Minibinder design against a pentacotripeptide-repeat region from Selaginella moellendorffii

Target sequence: MYGKCGNLQEARRLFDRGGARRSSGLWNTMISCYSQAGFVREALDLLHAMEQDGTIPTAVTYIAALSACSHMGLVELGTHHFTAMSESYGIAPAAEHYACMIDLLSRAGILESAEEFVERMPVAPDGIAWTALLGACKSHGGVDAAERVAERALQKGGQWASSYILLSNLQACS

Starting binder sequence: SIVKKLIKKGYTLDEIMEAIIFLLLIGQYIEKIPEKDKEKKEYGLKGLNKLIKQLKKDPEKTIKKIRKMKKKYEEKKNQ

Here is the predicted structure of the unmutated complex.
């Protein structure tokens, strides 16, 4: 098992040695590893290389790519990939993809767009999505926006879901 | 109007949002409790929902309680 953030050079060396066929899982692992290490451009270059290799991106691929965009605040590029996953590959965005976009837009202070993504989620927003919006209200929102978001987040009390991908990444880095 | 009441009482937006985020993180933690400990999970969710109801009813009293809980949690984490 390679792709751990602490030994990226060794993981890349093993990936390069892997020969002619690399599974989408292997590509996804490397993209996620580079993303978590903060090498966002390299992670997105791997997505491009995956496509050129003829390996079809999956929903997991786009979780890694959108997470990379979110880490670096690349709103336009993240929006492009979110759109491309459905339009280019027929992949319906899942709750995890929406959570990445909500986090990206919230960190960028684009609260109205982040709220629209919450409204469009295919399942009820979980605590991770509401936490991202509330964090953005700390940094970018006025009192009225904070009141609106807080009321909605607290109305959803007891509807906690176990989707924790973004927060698990933060816990792993501490 | 939880946020506006607390602003009038001198809390900063940061303090208010941090308290609410802490409640949501408690909820996420409780949801991770294994199914073998279902009774503990149900007890925790019941307590959290009661605390959220109290926050809506009496924001000033309740945010003080939440901030004390957060401080104690952080102290235990450092031990």
């Amino acid at each position: 098992m390679y792709g751990k953030c602490g030994n990226l050079q060794e993981a890349r060396r093993l990936f390069d040695r892997g020969g002619a066929r690399r599974s989408s899982g292997l590509w996804n692992t490397m993209i996620s590893c580079y993303s978590q290490a903060g090498f966002v451009r390299e992670a997105l270059d791997l997505l491009h290389a995956m496509e050129q290799d003829g390996t079809i991106p999956t929903a997991v691929t786009y979780i890694a790519a959108l997470s990379a965009c979110s880490h670096m605040g690349l709103v336009e590029l993240g929006t492009h990939h979110f759109t491309a996953m459905s339009e280019s590959y027929g992949i319906a965005p899942a709750a995890e993809h929406y959570a990445c976009m909500i986090d990206l837009l919230s960190r960028a202070g684009i609260l109205e767009s982040a709220e629209e993504f919450v409204e469009r989620m295919p399942v009820a927003p979980d605590g991770i999505a509401w936490t991202a919006l509330l964090g953005a209200c700390k940094s970018h929102g006025g009192v009225d926006a904070a009141e609106r978001v807080a009321e909605r987040a607290l109305q959803k009390g007891g509807q906690w879901a176990s989707s924790y991908i973004l927060l698990s990444n933060l816990q792993a880095c501490s | 109007s939880i946020v506006k009441k607390l602003i009038k009482k001198g809390y900063t937006l940061d303090e208010i949002m941090e308290a609410i985020i802490f409640l949501l993180l408690i909820g996420q933690y409780i949801e991770k409790i294994p199914e073998k400990d279902k009774e503990k999970k149900e007890y925790g969710l019941k307590g959290l929902n009661k605390l959220i109801k109290q926050l809506k009813k009496d924001p000033e009293k309740t945010i003080k309680k939440i901030r004390k809980m957060k401080k104690k949690y952080e102290e235990k984490k450092n031990q």

The target was the pentacotripeptide-repeat region of a PRORP domain-containing protein, and the binder was a helical miniprotein of 79 residues. Every residue numbered above 79 here belongs to the target. All complexes were modeled, and all outcomes were computed from those models rather than measured.

The site lay on helices near the target's C-terminus. In the starting design, binder helix 1 rested against Val143, Asp144, Ala146 and Glu147. Helix 2 ran across the hydrophobic side chains of Trp130, Leu134, Leu154 and Trp160, and its Glu18 formed a salt bridge with the target's Lys138. Helix 3 touched Leu154 and Trp160. Each mutant was made from, and compared with, the best design so far, called the incumbent.

Mutant 1. K4H with D14F left predicted affinity about where it was, and the starting design remained the incumbent. In binder helix 1, Lys4 had packed on the target's Val143 and formed a salt bridge with Asp144. His4 kept the packing and hydrogen-bonded to Asp144 and Glu147, which may have compensated for the lost ion pair. In helix 2, Phe14 lay against Lys138, as Asp14 had.

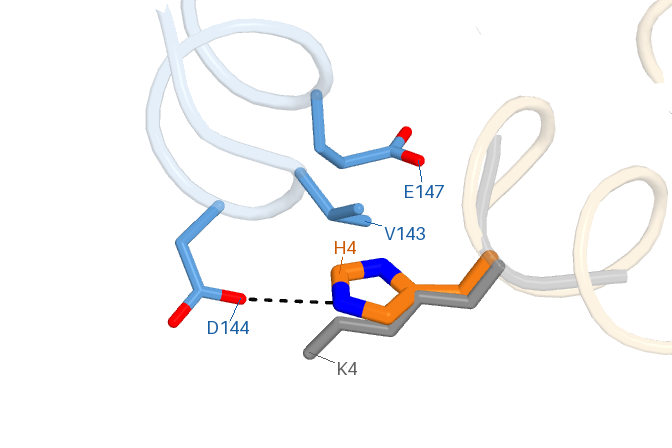
K4H beside the target's Val143, Asp144 and Glu147, with the old binder laid onto the new pose, the old side chain gray, the new one orange and target residues blue. Each close-up shows one of several predicted models, with close polar atoms joined by dashes; the text counts only contacts that most of the models share.

Mutant 2. V3N with L24F was a far poorer predicted binder and was dropped. The binder's Val3 had packed on Ala146 and Glu147, while Leu24, in helix 2, had sat against Trp130, Leu134 and Trp160. The mutant could not be placed reliably on the target, so its contacts were unknown. Either a polar group at position 3 or extra bulk at 24 could have been responsible.

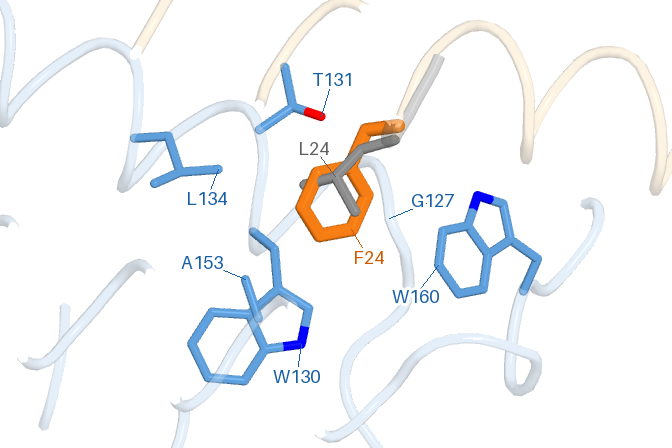
L24F laid onto the earlier design's pose, among the target's Trp130, Thr131, Leu134, Ala153 and Trp160.

Mutant 3. K4F and I7G together were predicted to weaken binding severely, and the incumbent stood. Both binder residues had packed on the target's Val143, and the mutant gave no trustworthy complex. Phenylalanine cannot pair with Asp144, and glycine both removes a side chain and tends to destabilize a helix, so either edit might have unseated helix 1.

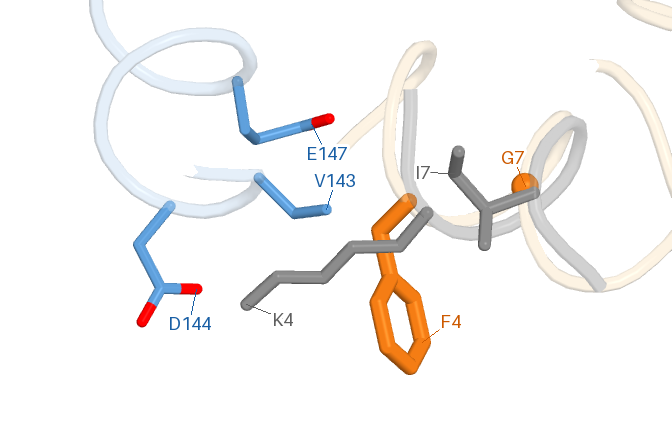
K4F and I7G laid onto the earlier design's pose, next to the target's Val143, Asp144 and Glu147.

Mutant 4. With M17L and N49L, predicted affinity rose, and this mutant became the incumbent. In binder helix 2, Leu17 kept methionine's contacts with Lys138 and Ala146 and added Cys137. In helix 3, Asn49 had only grazed Gly157 and Gly158, whereas Leu49 packed on Gly158 and Ser162. Such small target residues leave a surface that a nonpolar side chain can cover closely. The pose also shifted, giving hydrogen bonds from the binder's Gln28 to Thr131 and from Glu35 to Tyr164, and taking Leu48 off Trp160. The gain could not be assigned to either edit alone.

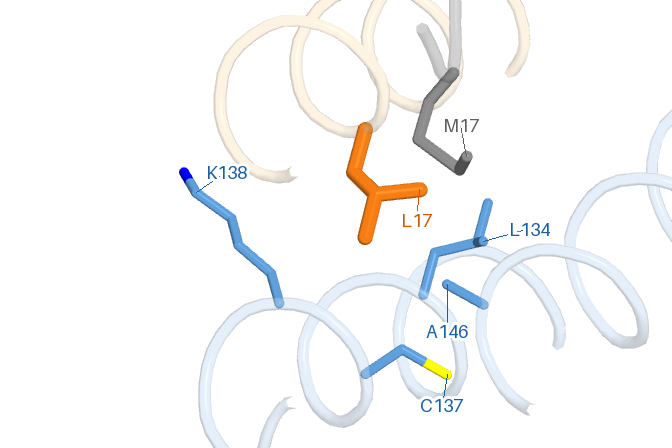
M17L with the target's Leu134, Cys137, Lys138 and Ala146.

Mutant 5. The pair E31R and L48W was computed to be favorable, and both edits were carried forward. In binder helix 2, Glu31 had packed on Trp160. Arg31 kept that contact and reached the loop residue Asp126, putting a positive charge near an acidic side chain. In helix 3, Leu48 had lacked a stable partner, but the broad ring of Trp48 lay on Gly157 and Ala161. Either change could plausibly have helped, and together they came out ahead although Gln28 lost its hydrogen bond to Thr131.

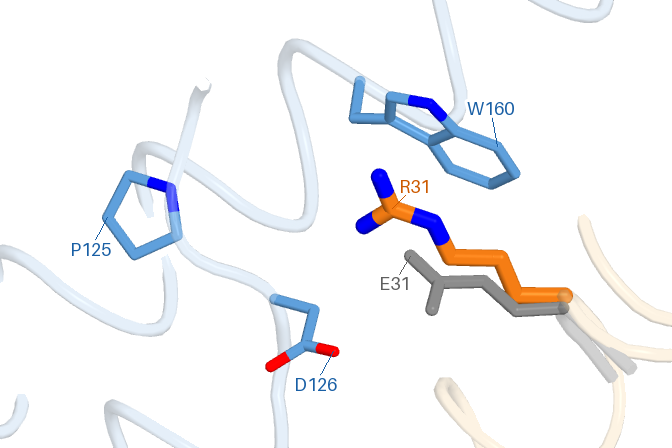
E31R with the target's Pro125, Asp126 and Trp160.

Mutant 6. L24F, this time alone, gave a better predicted binder and a new incumbent. The binder's Leu24 had by now been resting on Thr131 and Ala153. Phe24 packed on Trp130, Ala153 and Leu154, suggesting that its ring filled this hydrophobic patch more fully, and nearby Gln28 gained a hydrogen bond to Asp126. The same edit had been part of mutant 2, so that loss probably reflected V3N or the earlier background.

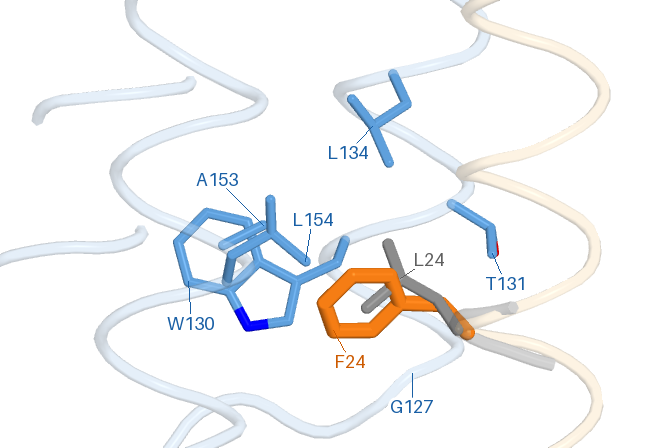
L24F among the target's Trp130, Thr131, Leu134, Ala153 and Leu154.

Mutant 7. Computed binding went down sharply with E18D and L49D, and neither was kept. In binder helix 2, Asp18 preserved the salt bridge with Lys138 but lost the packing of the longer glutamate. Leu49 had covered Gly158, Ala161 and Ser162, which Asp49 hardly reached. A short, charged group is a poor match for that uncharged surface and was a likely cause, though the shortening at position 18 may have contributed.

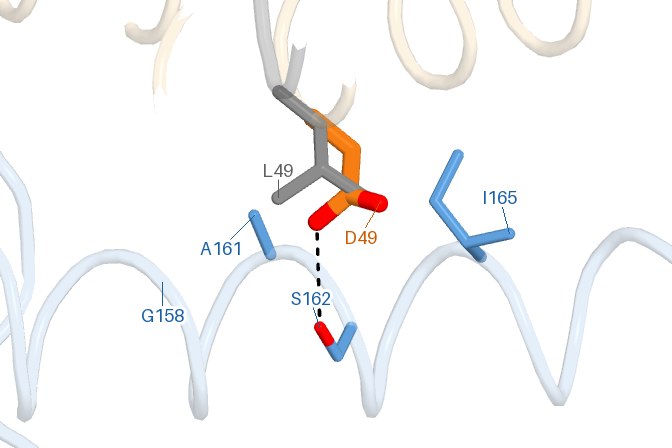
L49D facing the target's Gly158, Ala161, Ser162 and Ile165.

Mutant 8. I20A combined with K41F was computed to be highly unfavorable and was discarded. Ile20, in binder helix 2, had packed on Leu134, and Lys41, in helix 3, on Tyr164. No dependable pose emerged for the mutant. Alanine may have left a cavity in the middle of the interface, but its effect could not be separated from that of the new ring at position 41.

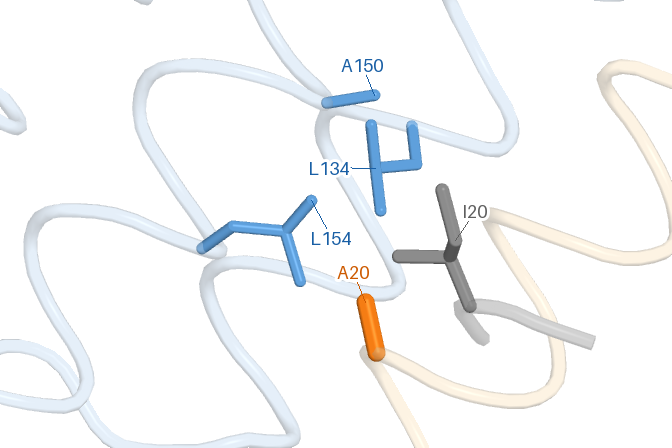
I20A with the target's Leu134, Ala150 and Leu154.

Mutant 9. L17M and R31E, which restored two starting residues, made predicted affinity fall, so the incumbent stayed. The binder's Met17 touched Leu134 in place of Cys137. Arg31 had packed on Asp126 and hydrogen-bonded to the backbone of Ala124 and Pro125. Glu31 lost these contacts, keeping Trp160 and bonding to the Gly127 backbone instead. Arginine can donate hydrogen bonds to backbone carbonyls and glutamate cannot, which may explain part of the decline.

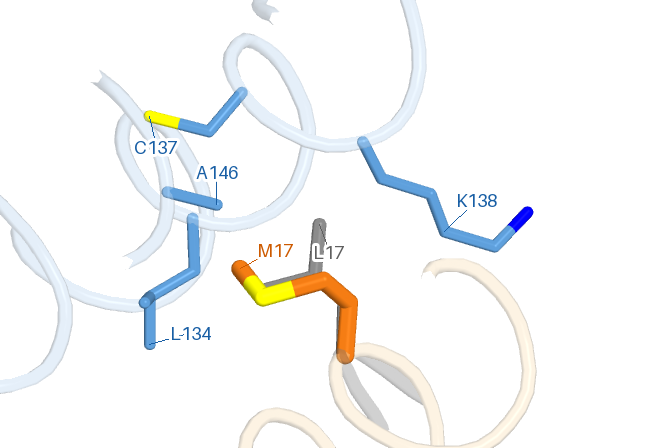
L17M with the target's Leu134, Cys137, Lys138 and Ala146.

Mutant 10. L25E with E42K made little difference to computed binding and was not adopted. In binder helix 2, Leu25 had packed on Thr131, which Glu25 only brushed. In helix 3, Lys42 stayed against Ser168 but hydrogen-bonded to Asn169, where Glu42 had bonded to Ser168. Neutral polar partners like these can suit either charge. Both positions seemed tolerant, unless the effects had canceled.

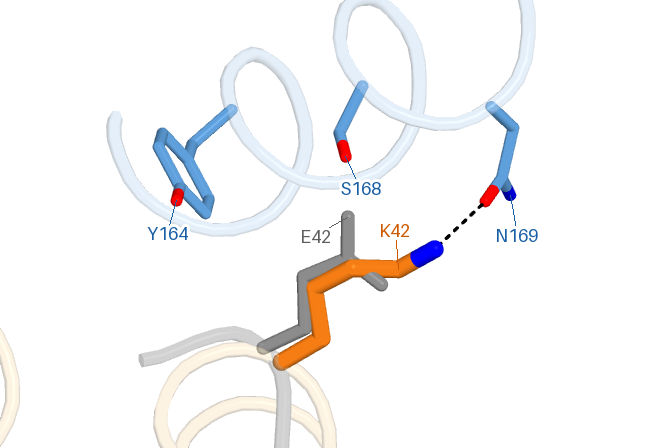
E42K near the target's Tyr164, Ser168 and Asn169.

Mutant 11. After K4P and K38R, predicted affinity was essentially unchanged, as was the incumbent. The binder's Pro4 kept a contact with Glu147 but lost lysine's packing on Val143 and its salt bridge with Asp144. That ion pair therefore looked dispensable, and proline is often accepted in the first turn of a helix. In helix 3, Arg38 remained at the fringe near Tyr164 and Ser168, like the lysine before it.

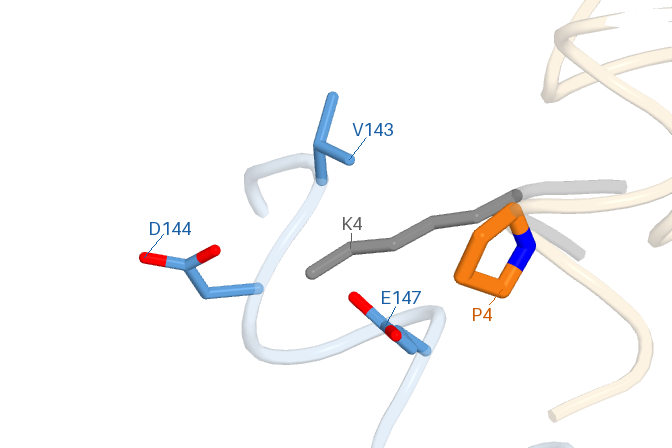
K4P beside the target's Val143, Asp144 and Glu147.

Mutant 12. L17Y was predicted to weaken binding and was set aside. The binder's Tyr17 retained leucine's contacts with Cys137, Lys138 and Ala146, added Leu134 and hydrogen-bonded to the Ala146 backbone. Elsewhere, however, Ile20 moved from Leu134 to Leu154, and Lys4 lost Val143 and Asp144. The ring may have been too large to fit without displacing other parts of the binder.

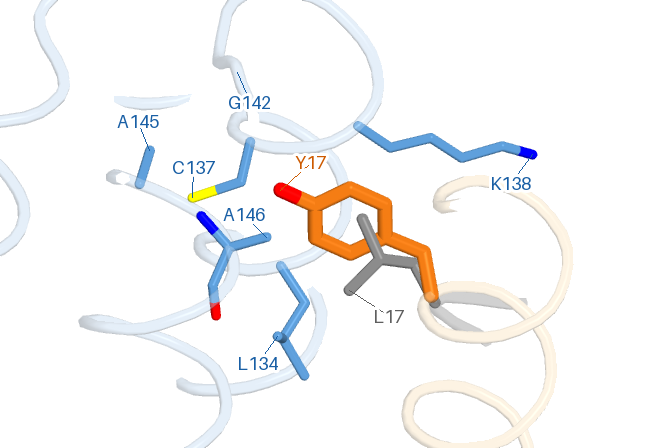
L17Y among the target's Leu134, Cys137, Lys138, Gly142, Ala145 and Ala146.

Mutant 13. F24W yielded a poorer predicted binder, so the binder kept Phe24. Tryptophan retained Trp130 and Ala153, gave up Leu154, spread onto Gly127, Thr131, Leu134 and Gly157, and hydrogen-bonded to Thr131 and the Gly127 backbone. Meanwhile the binder's Ile21 and Leu25 came off Thr131, and Gln28 lost its hydrogen bond to Asp126. With leucine also behind phenylalanine here, the patch appeared to have a preferred size that tryptophan exceeded.

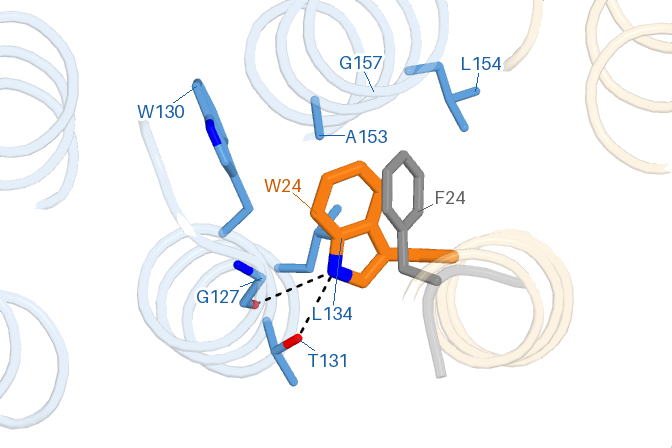
F24W among the target's Gly127, Trp130, Thr131, Leu134, Ala153, Leu154 and Gly157.

Mutant 14. Predicted affinity fell steeply with K38Q and W48Q, both in binder helix 3, and the incumbent was retained. Lys38 had been marginal, and Gln38 made no lasting contact. Gln48 scarcely touched Gly157 and Ala161, which tryptophan had covered, and Gln28 also parted from Asp126. Losing the broad ring was the likelier cause, since position 38 had offered so little, although the edits were not tested separately.

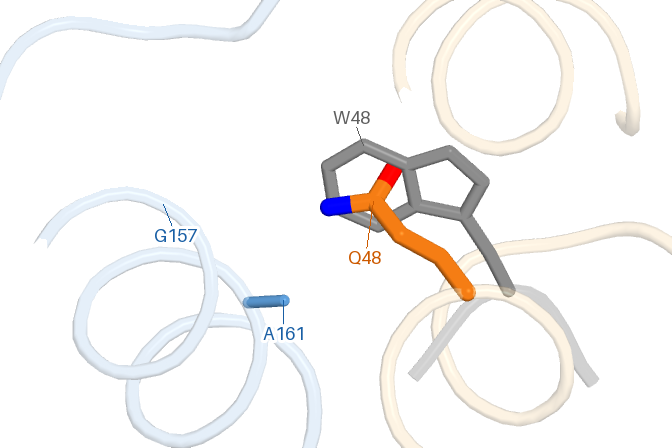
W48Q opposite the target's Gly157 and Ala161.

Mutant 15. V3F was computed to be unfavorable and was not carried forward. In binder helix 1, Phe3 kept valine's contacts with Ala146 and Glu147 and extended to Ala150. Its neighbor Lys4 lost Val143 and Asp144, and Ile20 lost Leu134. As in mutant 12, a larger side chain gained contacts locally while perhaps propping the surrounding interface open.

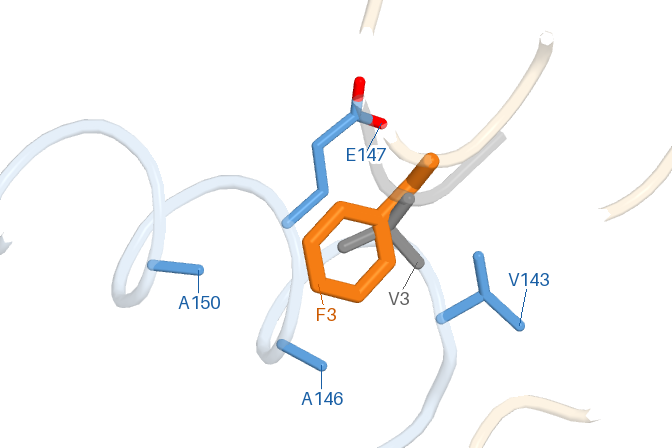
V3F with the target's Val143, Ala146, Glu147 and Ala150.

Mutant 16. D14E had no clear effect on predicted affinity, and the incumbent was kept. The binder's Glu14 packed on Lys138 just as aspartate had. Farther along helix 2, Arg31 gained a salt bridge with Asp126 but lost its hydrogen bond to Ala124, and Phe24 exchanged Trp130 for Gly127 and Gly157. Together with mutant 1, this suggested that position 14 was undemanding.

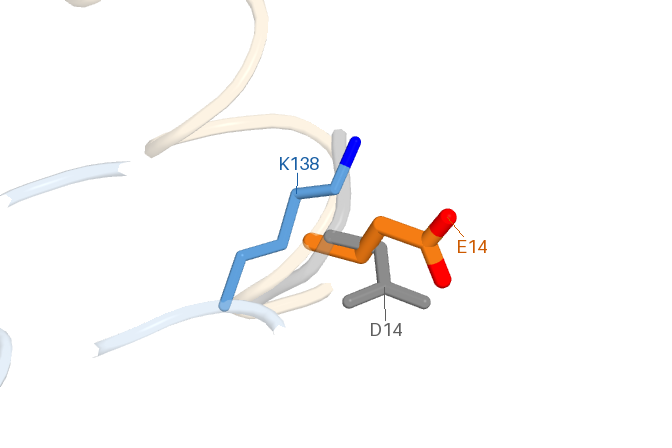
D14E next to the target's Lys138.

The best design overall was mutant 6, which carried M17L, L24F, E31R, L48W and N49L. It was a far better predicted binder than the starting design, and its interface was modeled with confidence.

Final binder sequence: SIVKKLIKKGYTLDEILEAIIFLFLIGQYIRKIPEKDKEKKEYGLKGWLKLIKQLKKDPEKTIKKIRKMKKKYEEKKNQ

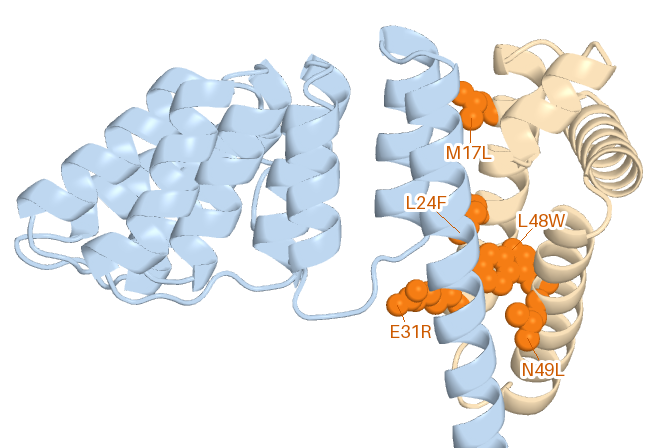
The whole final complex, with the target pale blue, the binder pale orange and the side chains that differ from the start as orange spheres.

On this target, the predictions favored well-fitted nonpolar side chains along binder helix 2. Single edits gave the clearest evidence: phenylalanine beat leucine and tryptophan at position 24, against Trp130, Ala153 and Leu154, and leucine beat tyrosine at 17, against Cys137, Lys138 and Ala146. In helix 1, compact valine beat phenylalanine at position 3.

Paired edits pointed, less certainly, to tryptophan at binder position 48 and leucine at 49, covering the target's small Gly157, Gly158, Ala161 and Ser162. They also supported arginine at 31, beside Asp126 and the adjoining loop backbone, and keeping Ile7 on Val143, Ile20 on Leu134 and Glu18 paired with Lys138. Binder positions 4, 14, 25, 38 and 42 accepted at least some substitutions with little predicted change.

The predictions argued against polar or charged side chains at binder positions 3, 48 and 49, and against trimming 7 or 20, though each of these was seen only alongside another edit. They also disfavored oversized rings at 3, 17 and 24, which added contacts of their own while others nearby were lost.